The target is a DUF7079 domain-containing protein from Burkholderiales, and the binder is a 90-residue miniprotein.

Target sequence: MALTPEELTQRAPVWIALSDLFVGKELQDYDIRSIADRLLESGFTLDDIESILRDEVAPVFGSNLGALAVTEMEGWNDASVIEAVSQYLSNPPGWLQRQVLQWKPADKLVESRWRTVLSLITR
Starting binder sequence: MEERVRRLLRRALAGRSSPESGVLNLSVTEEEFEAIVEYLARLYEPHRGGVLVNVNPRKERDPETGREVKAVMIILNPRALRILEEALAR

Predicted complex (target, then binder):
């Protein structure tokens, strides 16, 4: 289950961009555009990006202990995002636990942000 | 119990891949996990407007003791990391 160096290099920008969907600030149009641009530059199909969000990023960042909506907030450190997602993928939960996580979206805000990003990508 | 939590968190900080990493890993009992969550909630309450703290527990079995443990990954943004480091330095 460990990623090759090439897989990590290709996925890391996607992980970082998608992690920004989980920050507790009001995302502005430029934030959403930045996420969309980074995803378009990744070379992954939309189906792959949705799978990465669902299976790799959301399980790691979907439970925030203290996030609040504010106008400015420091996001996640890029290296920490890569480390956390890589560690998660190296020791994933069992198939049953993954199906439960997939069927219970953690945050309607994140879903709404994702739909907005998708609208920019598919224009 | 707080002193136990502080020792667990210091150990997790020392075990990071680098000093800038916001990723902490712990292997704890259920009781210790509950205490860690409570400690972090109290620590970060005054700082709610600037911190990101993610706590990802999973059940595992300790291969050395055979006991059920929680393997916990805690992910902190840079501000949350600095606050924790300062709190643990006393």
């Amino acid at each position: 289950m460990a990623l090759t160096p090439e897989e990590l290099t290709q996925r890391a920008p996607v992980w970082i961009a998608l992690s920004d969907l989980f920050v507790g600030k009001e995302l502005q149009d430029y934030d959403i555009r930045s996420i969309a641009d980074r995803l378009l530059e990744s070379g992954f199909t939309l189906d792959d990006i949705e799978s990465i969000l669902r299976d790799e990023v959301a399980p790691v960042f979907g439970s925030n202990l203290g996030a609040l909506a504010v106008t400015e907030m420091e996001g996640w450190n890029d290296a920490s995002v890569i480390e956390a997602v890589s560690q998660y993928l190296s020791n994933p939960p069992g198939w049953l636990q993954r199906q439960v996580l997939q069927w219970k979206p953690a945050d309607k805000l994140v879903e709404s942000r994702w739909r907005t990003v998708l609208s920019l990508i598919t224009r | 119990m707080e002193e136990r939590v502080r020792r667990l968190l210091r150990r997790a900080l020392a075990g990071r891949s680098s000093p800038e990493s916001g990723v902490l890993n712990l292997s704890v009992t259920e009781e210790e996990f509950e205490a860690i969550v409570e400690y972090l909630a109290r620590l970060y309450e005054p700082h709610r407007g600037g911190v990101l703290v993610n706590v990802n527990p999973r059940k595992e079995r300790d291969p050395e003791t055979g006991r059920e443990v929680k393997a916990v990954m805690i992910i902190l943004n840079p501000r949350a990391l600095r606050i924790l480091e300062e709190a643990l330095a006393r």

Nobody has measured binding here: the structures and the effects described below all come from a structure prediction model.

The first design carried p.Val23Arg, in the binder's first strand. This substitution is predicted to be severely damaging, so the starting binder remained the current lead. Val23 had rested against the target's Ser80, Glu83 and Ala84. With arginine, the model settled on no trustworthy pose, leaving no new contacts to read. Arginine is much larger than valine, and there may be no room for it.

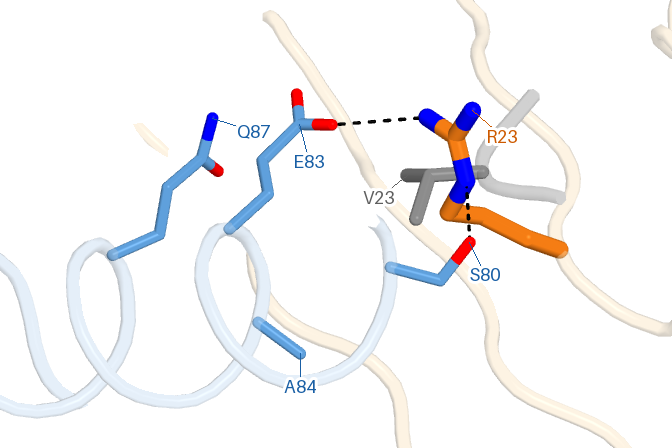
Close-up of p.Val23Arg, with the old side chain in gray, the new one in orange and the target's Ser80, Glu83, Ala84 and Gln87 in blue. Only one of the repeated predictions is pictured each time, with dashes for its possible hydrogen bonds; the description keeps to bonds found in a majority of the models.

Next came p.Pro57Gly, in a binder loop. It is predicted to strengthen binding, and it became the current lead. Pro57 had no steady contact with the target, whereas Gly57 formed a backbone-to-backbone hydrogen bond with the target's Leu96. Glycine is more flexible than proline, which probably helped the loop pair there. Elsewhere, binder Glu34 gained a salt bridge with the target's Arg98, and Phe33 and Val37 settled against the same arginine.

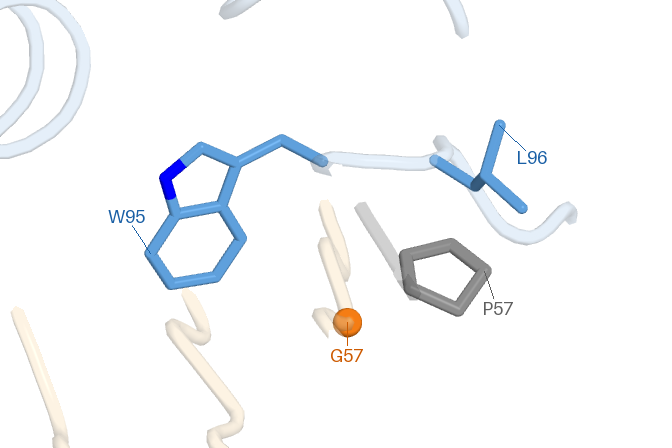
Close-up of p.Pro57Gly beside the target's Trp95 and Leu96.

The following design changed that glutamate, p.Glu34Pro, in the binder's second helix. Binding is predicted to weaken greatly, and the current lead was kept. The salt bridge with the target's Arg98 vanished, Phe33 and Val37 also left that arginine, and the whole pose shifted. A likely reason is the loss of a negative charge facing a positive one.

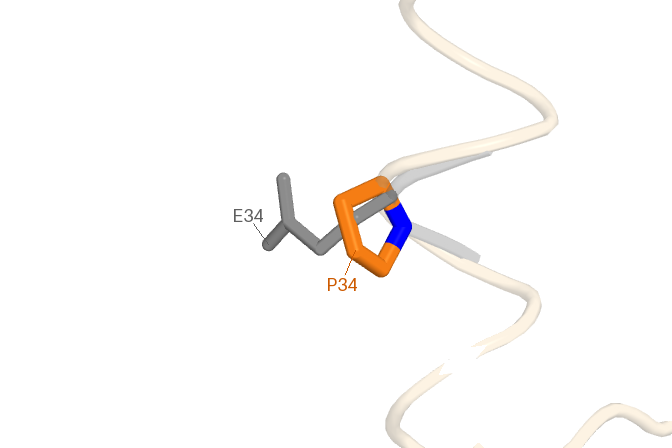
Close-up of p.Glu34Pro, with the old binder laid onto the new pose.

Two substitutions in the second helix were then combined, p.Glu34Gly and p.Ala41Arg. Together they are predicted to weaken binding, so the current lead did not change. Gly34 again left the target's Arg98 without its partner. Residue 41 went from resting on the target's Val100 as alanine to just grazing Leu65 as arginine, in a shifted pose. The lost charge pair may again have mattered, but the two effects cannot be separated.

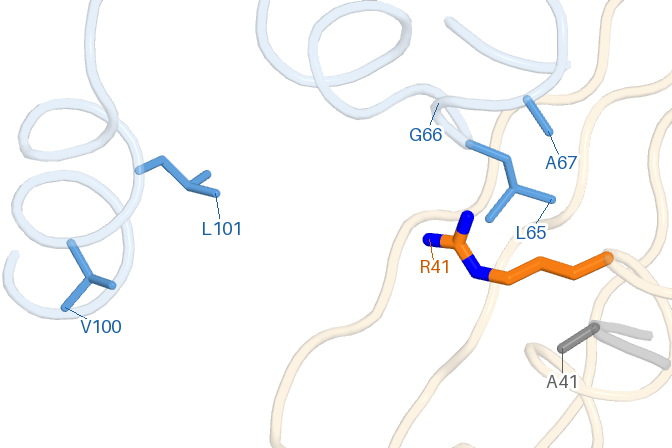
Close-up of p.Ala41Arg near the target's Leu65, Gly66, Ala67, Val100 and Leu101.

Position 23 came up again with p.Val23Tyr. This is predicted to be severely damaging, and the current lead stood. Valine's contacts with the target's Ser80, Glu83 and Ala84 were again replaced by no dependable pose. Tyrosine and arginine differ in charge and aromaticity but are both far bulkier than valine, so limited space is the explanation that fits both.

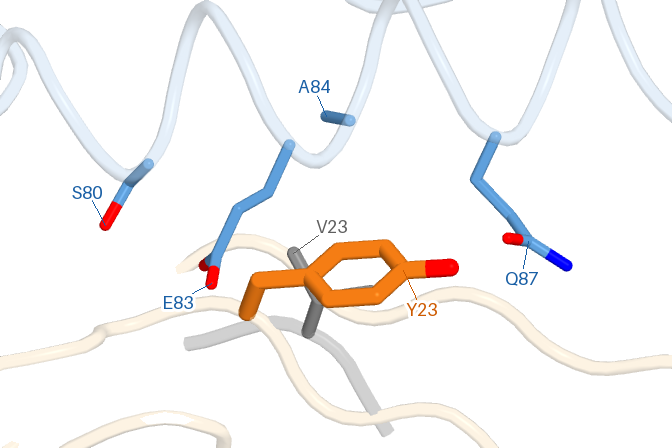
Close-up of p.Val23Tyr beside the target's Ser80, Glu83, Ala84 and Gln87.

A further design paired p.Phe33Tyr, in the second helix, with p.Asn54Ser, in a loop. The pair is predicted to weaken binding and was not carried forward. Tyr33 lost phenylalanine's contact with the target's Arg98. Ser54 kept a side-chain hydrogen bond to the backbone of Val60 but lost the one to Ser63, along with contact against Phe61 and Trp76. Serine is smaller than asparagine and perhaps covers too little here, though either substitution could be responsible.

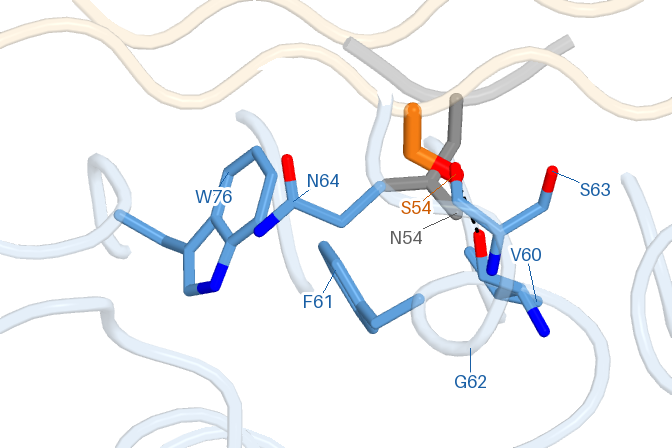
Close-up of p.Asn54Ser among the target's Val60, Phe61, Gly62, Ser63, Asn64 and Trp76.

Then p.Gly49Glu and p.Asn54Pro, both in loops, were made together. They are predicted to be advantageous as a pair, and the current lead now carried both. Glu49 rested on the target's Val70, which Gly49 had only brushed. Pro54 gave up asparagine's hydrogen bonds but kept contact with Phe61 and Trp76 and added Asn64. Proline's nonpolar ring probably suits those aromatic neighbors, but the pair does not show which substitution helped.

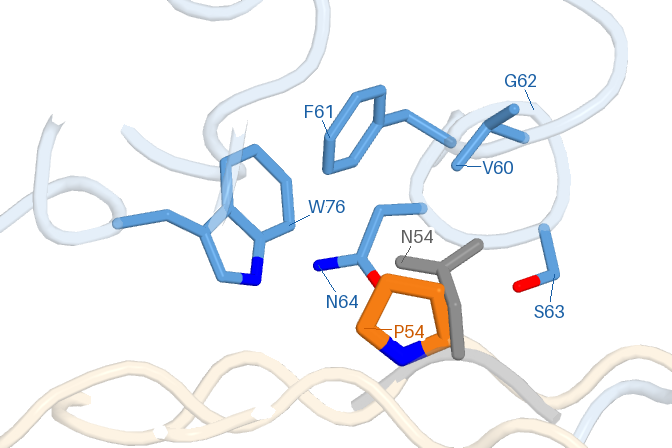
Close-up of p.Asn54Pro among the target's Val60, Phe61, Gly62, Ser63, Asn64 and Trp76.

In the same loop, p.Asn56Leu was tested alone. It is predicted to weaken binding, and the current lead stayed put. Asn56 had made a side-chain hydrogen bond to the backbone of the target's Val60 and touched Trp95. Leu56 lay against Val60, Tyr88, Trp95 and Gln97, which is more contact but no hydrogen bond. In this pose, the added greasy surface apparently did not repay the lost polar interaction.

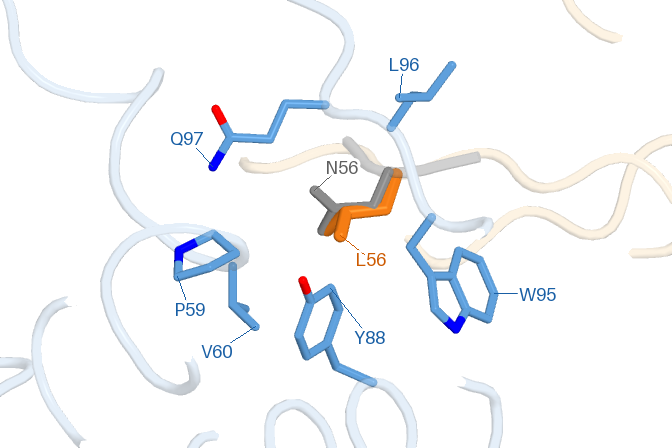
Close-up of p.Asn56Leu near the target's Pro59, Val60, Tyr88, Trp95, Leu96 and Gln97.

The next substitution was p.Ala71Pro, in the binder's third strand. It is predicted to be severely damaging on its own, so the current lead was retained. Ala71 had only skimmed the target's Trp95, and Pro71 touched nothing steadily. The pose shifted, and Glu49 lost Val70. Proline often disturbs strands, which may be the cause.

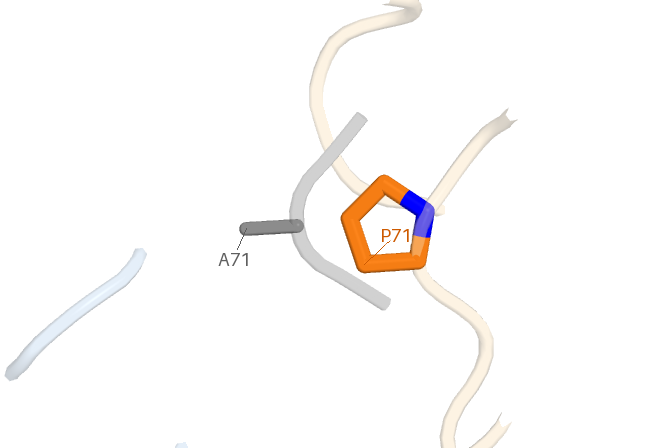
Close-up of p.Ala71Pro in the binder's third strand.

Another design reversed a charge in the second helix, p.Glu45Arg. Binding is predicted to weaken, and the current lead was unchanged. Glu45 had scarcely met the target's Leu101, and Arg45 had no steady contact. The pose moved: binder Arg48 gained a salt bridge with the target's Glu72, while Glu49 left Val70. These contacts do not clearly explain the result.

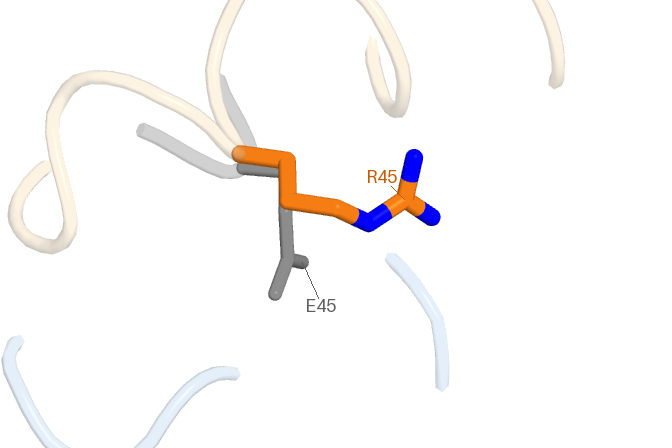
Close-up of p.Glu45Arg, with the old binder laid onto the new pose.

Four substitutions followed at once: p.Arg48Lys, p.Glu49Asp, p.Gly57Phe and p.Arg82Lys. The set is predicted to weaken binding greatly, and the current lead held. Lys48 swapped a side-chain hydrogen bond to the backbone of the target's Gln102 for contact with Trp103. Asp49 lost Val70, and Lys82 lost a faint touch on Glu74. Phe57 kept the backbone pairing with Leu96 and also covered Gln97 and Arg98. Three of the changes preserve charge, so the bulky phenylalanine is a suspect, but nothing isolates it.

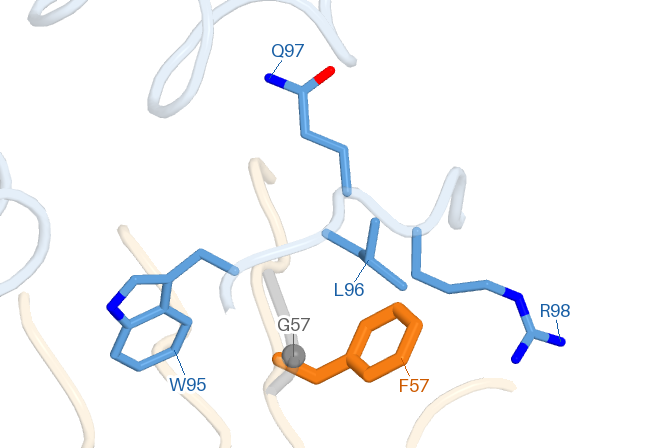
Close-up of p.Gly57Phe near the target's Trp95, Leu96, Gln97 and Arg98.

A single substitution came next, p.Leu76Tyr, in a loop after the third strand. It is predicted to be severely damaging, leaving the current lead in place. Both side chains met the target's Trp76 only lightly, so the direct contact hardly changed. The pose shifted, however, and Glu49 again lost Val70. Tyrosine's greater size may have forced that movement.

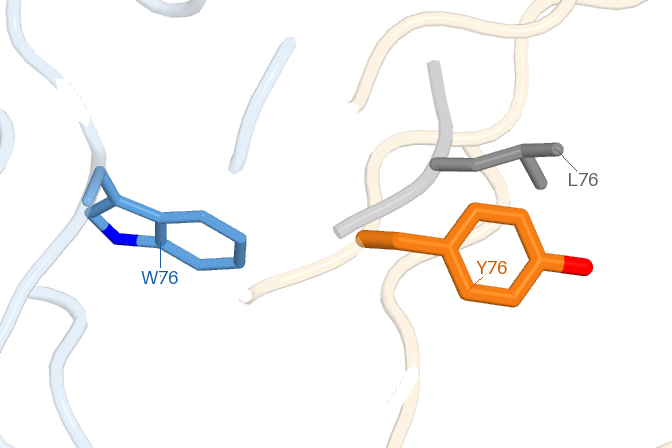
Close-up of p.Leu76Tyr beside the target's Trp76.

At the start of the third helix, p.Pro78Gln was tested. Binding is predicted to weaken greatly, and the current lead was not replaced. Pro78 had sat against the target's Glu74, whereas Gln78 just reached Asn77. Nearby, Leu52 lost Gly75 and Pro54 lost Asn64. These are modest losses, and they do not fully account for so large an effect.

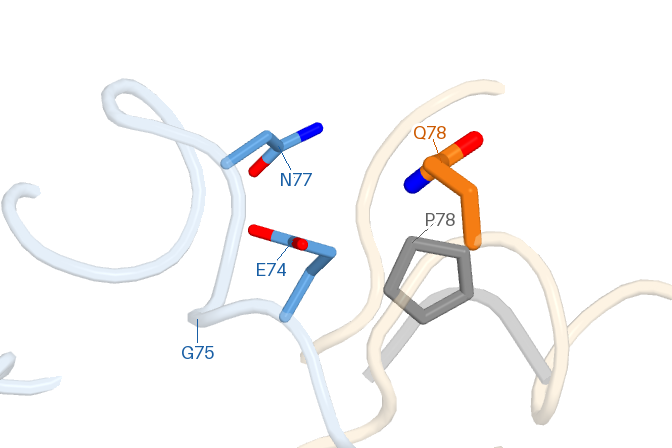
Close-up of p.Pro78Gln near the target's Glu74, Gly75 and Asn77.

In the third strand, p.Ile75Val removed one carbon from the side chain. It is predicted to strengthen binding, and the current lead took it on. Ile75 had lain against the target's Trp76 and Ala84, with a backbone hydrogen bond to Trp76. Val75 kept all of this and added Phe61. The slightly smaller nonpolar side chain may simply fit this pocket better.

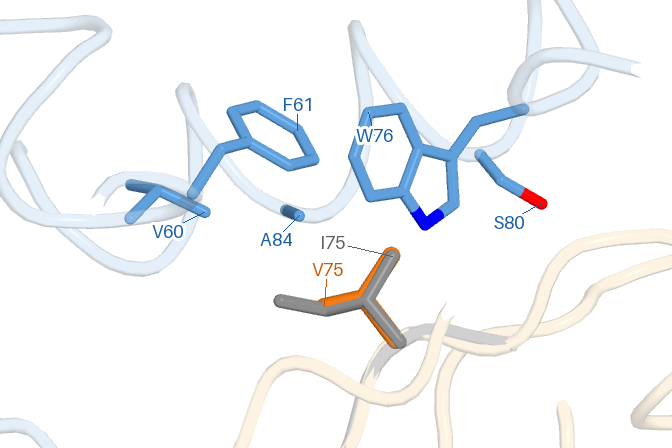
Close-up of p.Ile75Val among the target's Val60, Phe61, Trp76, Ser80 and Ala84.

Then p.Ala41Arg was tried by itself. It is predicted to weaken binding, so the current lead was left alone. Ala41 had only grazed the target's Val100 and Leu101. Arg41 made side-chain hydrogen bonds to the backbone of Gln99 and Val100 and rested on Val100, but it also came close to Arg98. Repulsion between two positive charges could outweigh the new bonds.

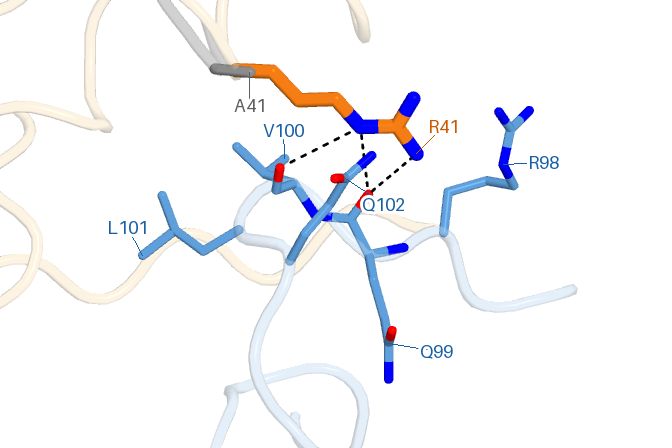
Close-up of p.Ala41Arg near the target's Arg98, Gln99, Val100, Leu101 and Gln102.

The same arginine returned in a set of four: p.Ala41Arg, p.Val55Ile, p.Asn56Leu and p.Ala71Pro. Together they are predicted to be advantageous, and all four entered the current lead. The pose shifted, and Phe33, Glu34 and Val37 let go of the target's Arg98. Arg41 now lay against Leu65. Ile55 traded Val55's backbone pairing with Arg98 for contact with Pro93, Gln97 and Leu101. Leu56 covered Tyr88, and Pro71 grazed Asn91. Three of these substitutions had looked unfavorable alone, so their value seems to depend on the new pose; no single one earns the credit.

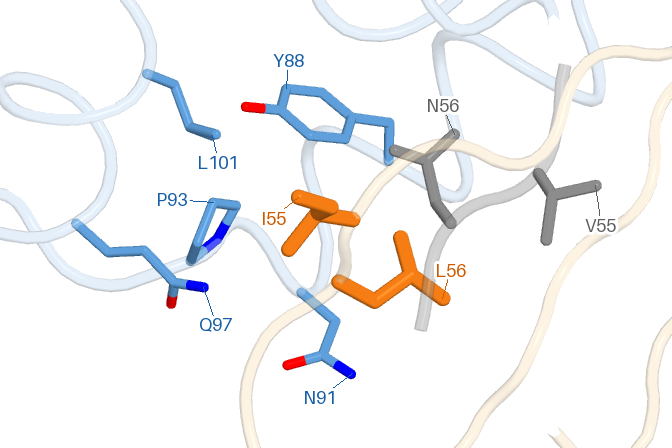
Close-up of p.Val55Ile and p.Asn56Leu near the target's Tyr88, Asn91, Pro93, Gln97 and Leu101, with the old binder laid onto the new pose.

Another set of four followed: p.Arg41Tyr, p.Arg48Leu, p.Leu56Glu and p.Met73Leu. It is predicted to be severely damaging, and the current lead persisted. Tyr41 merely brushed the target's Leu65. Leu48 lost the backbone pairing with Glu72. Glu56 gave up Tyr88 for a backbone pairing with Leu96, and Leu73 kept only traces of methionine's contact with Ala84 and Gln87. Weaker contact at several positions probably added up, but the shares are unknown.

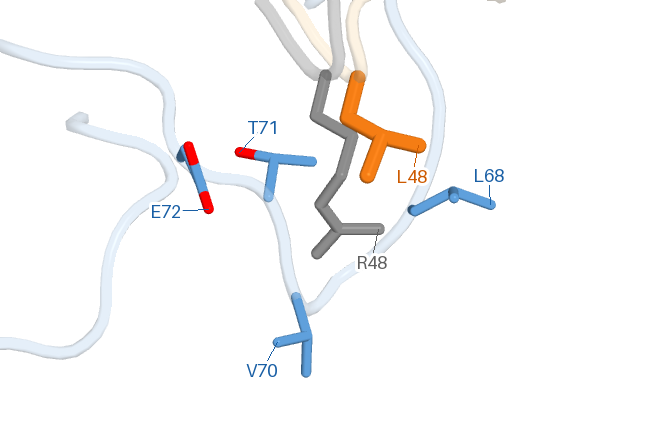
Close-up of p.Arg48Leu near the target's Leu68, Val70, Thr71 and Glu72.

Back in the central loop, p.Leu52Ala was made alone. Binding is predicted to weaken, and the current lead was maintained. Leu52 had rested on the target's Phe61, Asn64 and Trp76, while Ala52 reached only Phe61. The smaller side chain likely leaves nonpolar surface uncovered.

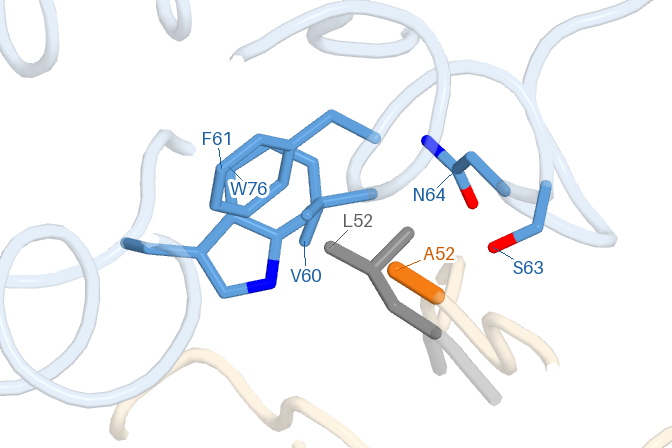
Close-up of p.Leu52Ala among the target's Val60, Phe61, Ser63, Asn64 and Trp76.

The last design joined p.Asn25Lys, in the first strand, with p.Pro54Ile, in the loop. The pair is predicted to be severely damaging, and the current lead was kept. Lys25 lay against the target's Gln87 but lost asparagine's hydrogen bond to it. Ile54 held on to Val60 and lost Ser63. The missing hydrogen bond may have contributed, though the two substitutions cannot be told apart.

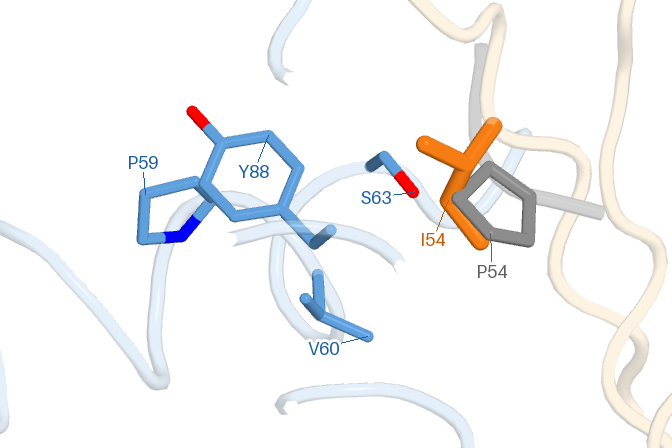
Close-up of p.Pro54Ile near the target's Pro59, Val60, Ser63 and Tyr88.

The overall best is therefore the design that gained Arg41, Ile55, Leu56 and Pro71, on top of Glu49, Pro54, Gly57 and Val75. Its binding is predicted to be much stronger than the starting binder's, with a confidently modelled interface.

Final binder sequence: MEERVRRLLRRALAGRSSPESGVLNLSVTEEEFEAIVEYLRRLYEPHREGVLVPILGRKERDPETGREVKPVMIVLNPRALRILEEALAR

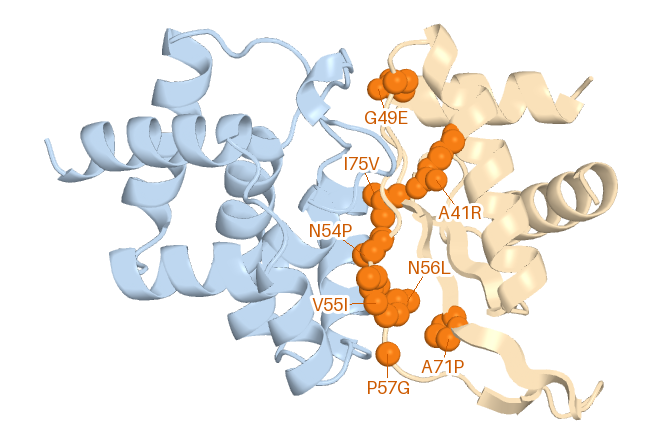
The whole final complex, with the target in pale blue, the binder in pale orange and the side chains that differ from the start as orange spheres.

What do the predictions favor against this target? First, a compact nonpolar side chain at binder position 23, beside the target's Ser80, Glu83 and Ala84; both bulky replacements were predicted to be severely damaging. Position 75, near Ala84, favors valine over isoleucine. Position 52 needs leucine's size to cover Phe61, Asn64 and Trp76. Met73 spans Ala84, Gln87 and Tyr88, and leucine looked worse there, but only in a group.

In the loop, glycine at 57 is favored over proline and allows backbone pairing with the target. Phenylalanine there is doubtful. Proline at 54 appeared in a successful pair, while serine and isoleucine appeared in unsuccessful ones, so that preference is suggestive only. Polar side chains suit the rim: in the final model, Ser17 and Ser21 hydrogen-bond to Glu83, and Asn25 to Gln87. The serines were never varied, and lysine at 25 was tested only in company.

Some positions depend on the pose. Arg41, Leu56 and Pro71 were each unfavorable alone yet belonged to a favorable set, so they are best considered together with Ile55. Glu34 seemed useful while it faced Arg98, but the final pose does without that salt bridge. The predictions advise against placing positive charge close to Arg98, changing Leu76 to tyrosine or Pro78 to glutamine, and reversing the charge at Glu45, even where the contacts give little explanation.